# Shaping an antibody to a putative bacterial endonuclease

A phenylalanine closes the target sequence, placing an aromatic ring right beside an acidic aspartate. The target is a putative bacterial endonuclease, possibly just one domain of it, and the binder is an antibody Fv. Every structure and outcome here comes from computation, not experiment.

Target: MEKYYVYLLVSLMDNSWYIGYTSNLDERIIQHNSGRTITTSKKMPWEILYYEVSFTKQDAIAREKYLKSGMGRRYLKNRLKNQLDF

Starting antibody: VH: EVQLVESGGGLVQPGKSLKLSCEASGFTLSSYGMHWVRQAPGRGLESVAYIIRYAGYEKYADAVKGRFTVSRDNAKNLLFLQMNILKSEDTAMYYCARGIRYFDYWGQGTMVTVSS VL: DIQMTQSPSSLPASLGDRVTINCQASQDIGRGVNWYQQKPGKAPKLLIYYANNLADGVPSRFSGSGSGRDSSFTISSLESEDIGSYYCQQSDGLPFTFGPGTKLEIK

Numbering is sequential along each chain. Antibody residues are marked heavy or light, and unmarked residues are the target's. Each variant is made from the best design so far and compared with it.

## 1. Heavy G56A

What does adding a methyl group to CDR-H2 do?

Prediction: Binding is unchanged. Heavy Gly56 has no stable contact, while alanine rests against Ile30 in a target helix. That small nonpolar touch seems to add little, and glycine stays.

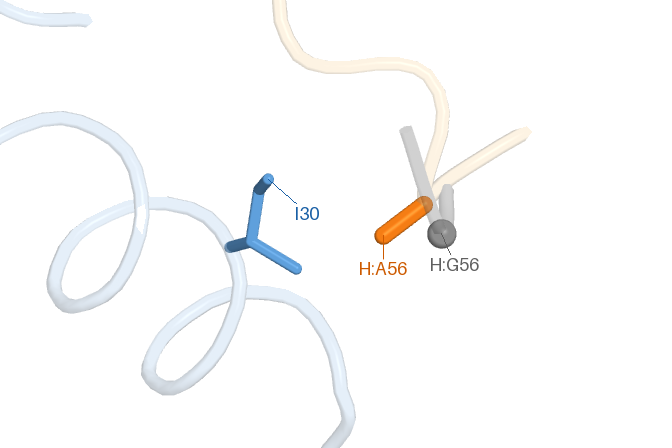
Heavy G56A near Ile30, with the old side chain gray, the new one orange and target residues blue. The close-ups each come from a single predicted structure, whose polar contacts are dashed; the text counts only contacts that most of the models share.

## 2. Heavy R53Q

What happens when a CDR-H2 arginine becomes neutral glutamine?

Prediction: The replacement is harmless. Heavy Arg53 forms a salt bridge with Glu47, whereas glutamine finds no lasting partner. Heavy Arg101 takes over the bridge, which may compensate. The variant is not kept.

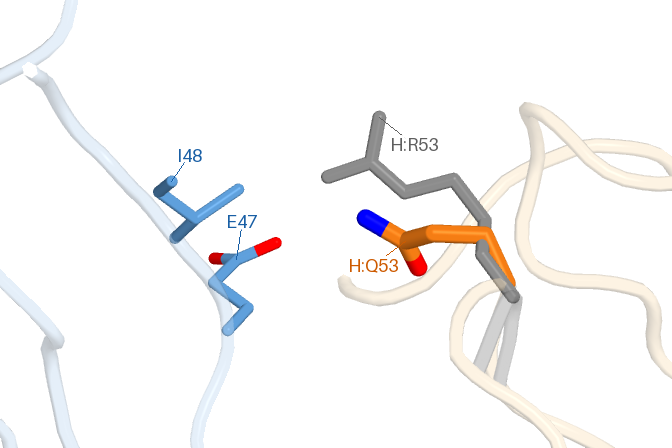
Heavy R53Q with the target's Glu47 and Ile48.

## 3. Light R31K

Does it matter which basic residue sits here in CDR-L1?

Prediction: Binding is improved, and this becomes the best design so far. Arginine lies against Phe86, while lysine only grazes Asp85 and Phe86. Elsewhere, heavy Tyr50 meets Leu12 and heavy Tyr54 meets Glu47, so the benefit may come from how the whole interface settles.

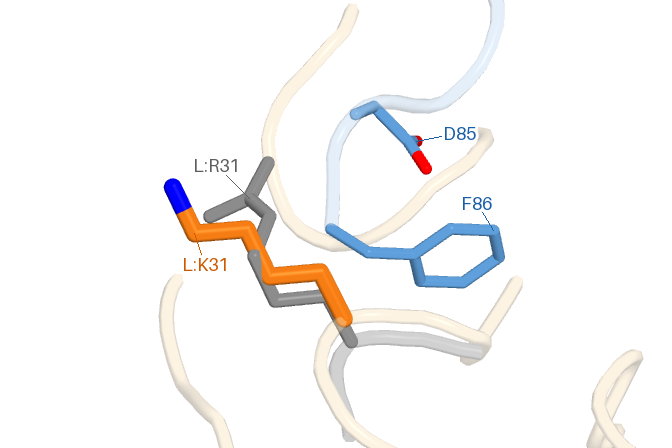
Light R31K with the target's Asp85 and Phe86.

## 4. Heavy Y57F

How does this CDR-H2 ring fare without its hydroxyl?

Prediction: The variant is less likely to bind, by the model, and is dropped. Tyrosine rests on Met44 and Pro45 in a target loop. With phenylalanine, the model cannot place the antibody reliably, leaving the cause uncertain.

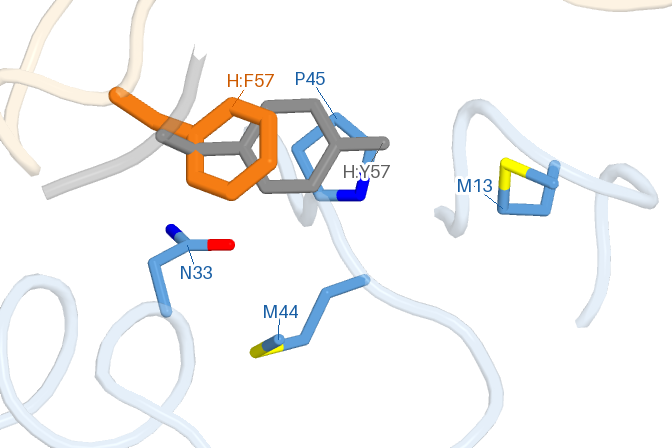
Heavy Y57F with the target's Met13, Asn33, Met44 and Pro45.

## 5. Light D92R

What follows a charge reversal in CDR-L3?

Prediction: The variant binds more tightly in the model and is carried forward. Arginine keeps the backbone hydrogen bond to Asn15 but trades aspartate's other bond to that residue for one to the Phe86 backbone. Light Lys31 gains a salt bridge with Asp85, heavy Tyr54 shifts from Glu47 to Asp26, and heavy Arg101 leaves Leu12. Removing a negative charge near the target's acidic tail plausibly helps.

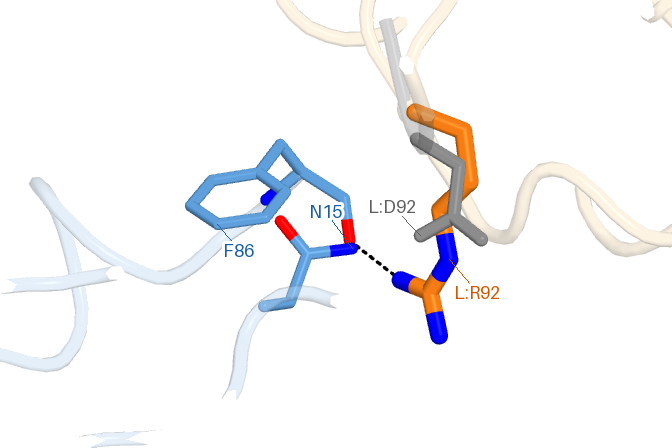
Light D92R with the target's Asn15 and Phe86.

## 6. Heavy Y57V

How does a small branched side chain compare with the CDR-H2 ring?

Prediction: Binding is about the same, so tyrosine stays. Valine contacts Asn33 instead of Met44 and Pro45. Heavy Arg53 settles against Glu47, while heavy Ile52 loses Asn33 and heavy Tyr54 loses Asp26. The ring appears dispensable in this design.

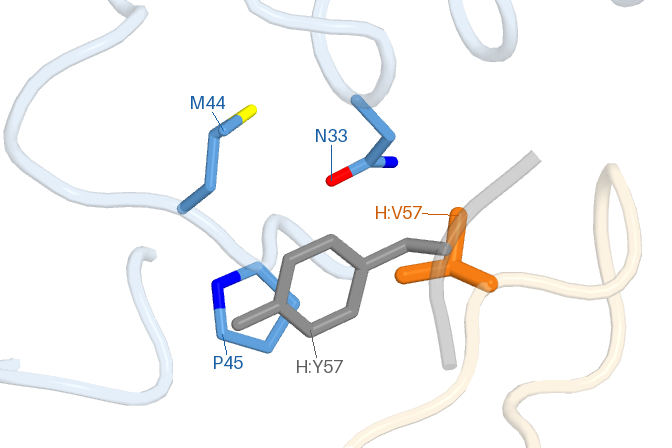
Heavy Y57V with the target's Asn33, Met44 and Pro45.

## 7. Heavy Y50D

What does an acid do at the start of CDR-H2?

Prediction: The replacement is harmless but is not adopted. Tyrosine's hydrogen bond to Glu47 disappears, and aspartate makes no stable contact. Heavy Ile52 moves from Asn33 to Leu12, perhaps offsetting the loss.

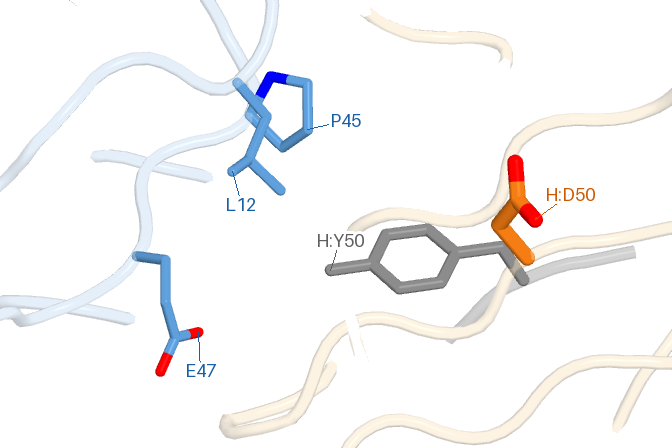
Heavy Y50D with the target's Leu12, Pro45 and Glu47.

## 8. Light G32V

What happens when a CDR-L1 glycine gains a branched side chain?

Prediction: Binding is reduced, and glycine stays. Valine presses against Phe86, which glycine only brushes. However, light Lys31 loses its salt bridge with Asp85, light Tyr50 loses Phe86, and light Phe96 loses Leu12. The added bulk probably pushes these partners apart.

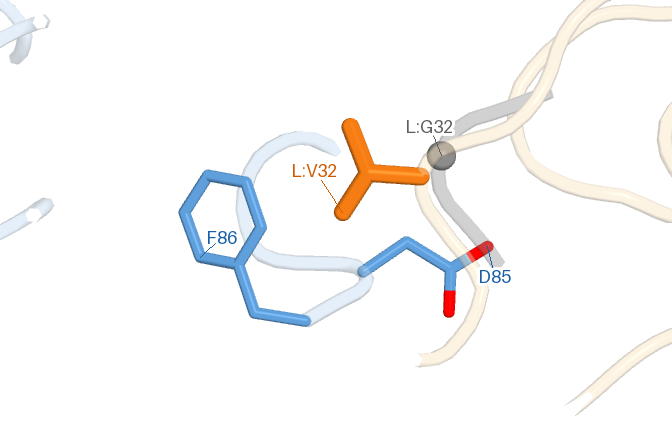
Light G32V with the target's Asp85 and Phe86.

## 9. Light K31Y

How does an aromatic ring compare with lysine in CDR-L1?

Prediction: Binding is unchanged, and lysine remains. Lysine lies against Asp85 and pairs with its charge. Tyrosine instead rests on Phe86 and makes a backbone-to-backbone hydrogen bond with it. These look like comparable ways to hold the tail.

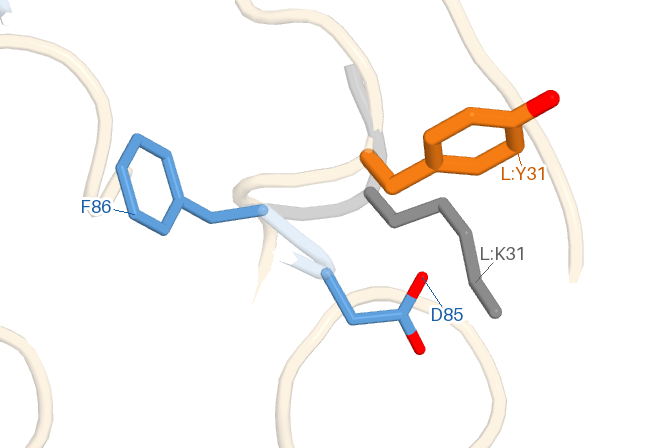
Light K31Y with the target's Asp85 and Phe86.

## 10. Heavy A55G, heavy G56N and light G30S

What do these replacements in CDR-H2 and CDR-L1 do together?

Prediction: The combination is favorable, and all three are carried forward. Heavy position 55 gives up a faint touch on Ile30. Heavy position 56, which only skimmed Asn33, now hydrogen-bonds to the Ile30 backbone, as asparagine's amide is suited to do. Light Ser30 brushes Phe86 where glycine had no stable contact, and heavy Tyr54 gains Ile30. No single replacement can be credited.

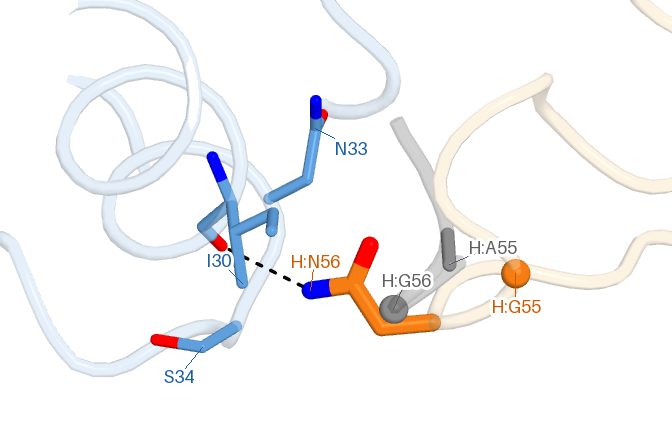
Heavy G56N and A55G with the target's Ile30, Asn33 and Ser34.

## 11. Heavy I52L

Does the position of a branch matter in CDR-H2?

Prediction: Leucine is harmful and is not kept. Isoleucine fits against Asn33 and Pro45, whereas leucine only skims them, along with Leu12 and Trp46. Heavy Tyr50 loses Leu12, and light Leu94 loses its Leu12 backbone bond and its Met13 contact. Heavy Arg101 gains Leu12 and light Tyr50 gains Gln83, apparently without compensating. Shape seems to matter here, since the two side chains are equal in size.

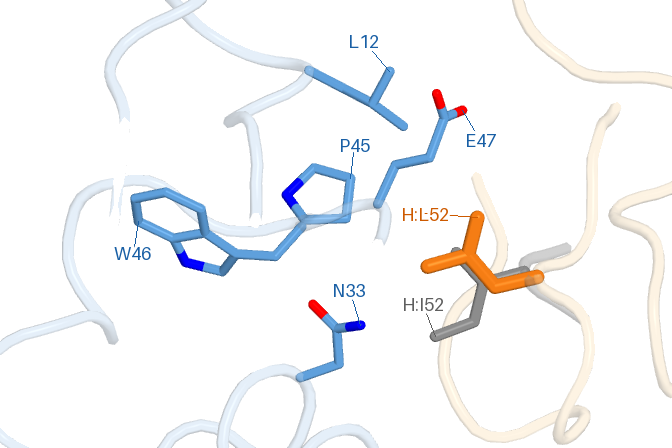
Heavy I52L with the target's Leu12, Asn33, Pro45, Trp46 and Glu47.

## 12. Heavy R53L

What if the CDR-H2 arginine becomes nonpolar?

Prediction: The variant binds more weakly in the model, so arginine stays. By now arginine only grazes Asp26 and Glu47, and leucine has no stable contact. Heavy Arg101 picks up Leu12 and a Glu47 salt bridge, but heavy Tyr50 loses Leu12, heavy Asn56 its Ile30 bond, and heavy Ile100 its Glu47 contact. Since glutamine was tolerated earlier, polarity may matter more than charge.

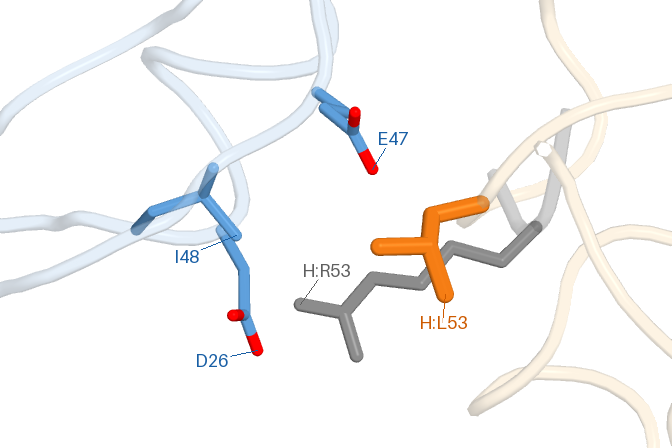
Heavy R53L with the target's Asp26, Glu47 and Ile48.

## 13. Light Y50R

What does a positive charge in CDR-L2 do beside the target's tail?

Prediction: Binding holds steady, and tyrosine is retained. Both side chains lie against Asp85 and Phe86. Arginine adds a hydrogen bond to the Asn82 backbone, with no evident net benefit.

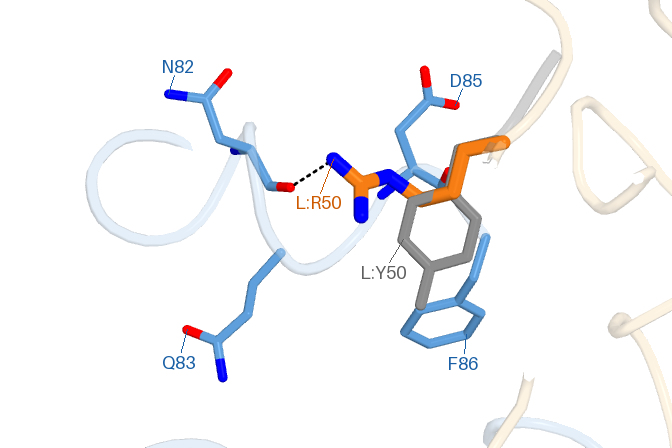
Light Y50R with the target's Asn82, Gln83, Asp85 and Phe86.

## 14. Heavy I100T

How does a smaller, more polar residue fare in CDR-H3?

Prediction: The replacement is helpful and joins the best design so far. Isoleucine contacts both Leu12 and Glu47, while threonine keeps only Leu12. Withdrawing a greasy group from a charged carboxylate may explain the gain.

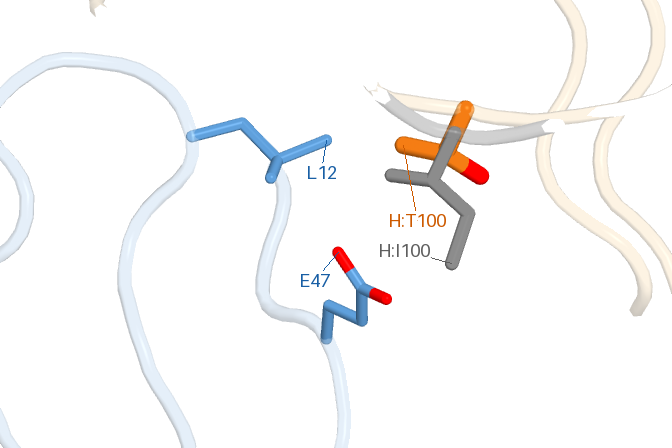
Heavy I100T with the target's Leu12 and Glu47.

## 15. Heavy Y57F

What does removing this CDR-H2 hydroxyl do in the current design?

Prediction: Binding is unchanged, and tyrosine stays. Phenylalanine covers Met44 and Pro45 just as tyrosine does. The contrast with variant 4 suggests that the effect depends on the surrounding design, or reflects that earlier model's uncertainty.

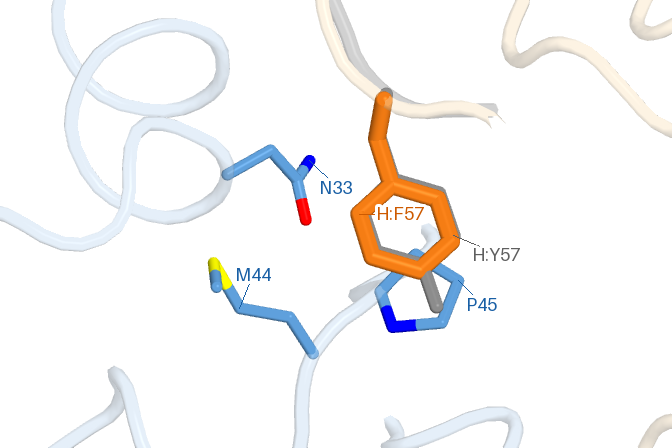
Heavy Y57F with the target's Asn33, Met44 and Pro45.

## 16. Light R92Y

How does tyrosine compare with arginine in CDR-L3?

Prediction: Binding is about the same, so arginine remains. Tyrosine keeps the backbone hydrogen bond to Asn15 but lacks the bond to Phe86. This fits the idea that variant 5 gained more from shedding an acid than from adding a base.

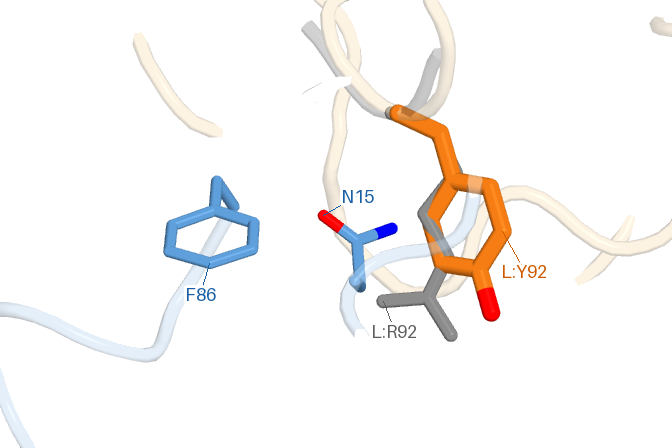
Light R92Y with the target's Asn15 and Phe86.

## What this target wants

The best design overall is variant 14, which carries heavy A55G, G56N and I100T with light G30S, R31K and D92R. It is predicted to bind far better than the starting antibody, and its interface is modelled with confidence.

Final antibody: VH: EVQLVESGGGLVQPGKSLKLSCEASGFTLSSYGMHWVRQAPGRGLESVAYIIRYGNYEKYADAVKGRFTVSRDNAKNLLFLQMNILKSEDTAMYYCARGTRYFDYWGQGTMVTVSS VL: DIQMTQSPSSLPASLGDRVTINCQASQDISKGVNWYQQKPGKAPKLLIYYANNLADGVPSRFSGSGSGRDSSFTISSLESEDIGSYYCQQSRGLPFTFGPGTKLEIK

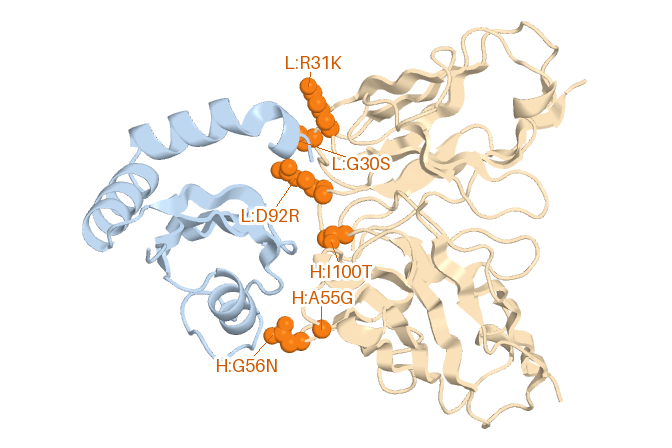
The final complex, with the target pale blue, the antibody pale orange and side chains that differ from the start as orange spheres.

The predictions favor a largely nonpolar cradle around Leu12, formed by heavy Tyr50, Thr100 and Arg101 with light Leu94 and Phe96. Heavy position 100 does better as threonine than isoleucine, and heavy 50 tolerates aspartate. Hydrogen bonds from heavy Arg101 and the light 92 backbone hold Asn15.

Along the helix from Asp26 to Asn33, the favored design uses isoleucine at heavy 52, tyrosine at heavy 54, and glycine and asparagine at heavy 55 and 56. Heavy 53 seems to prefer a polar side chain. Heavy 57 covers Met44 and Pro45 with a ring, though alternatives are tolerated in some designs.

At Asp85 and Phe86, the predictions favor lysine or tyrosine at light 31, arginine or tyrosine at light 50 and 92, and glycine at light 32. They argue against an acid at light 92, added bulk at light 32, and leucine at heavy 52 or 53.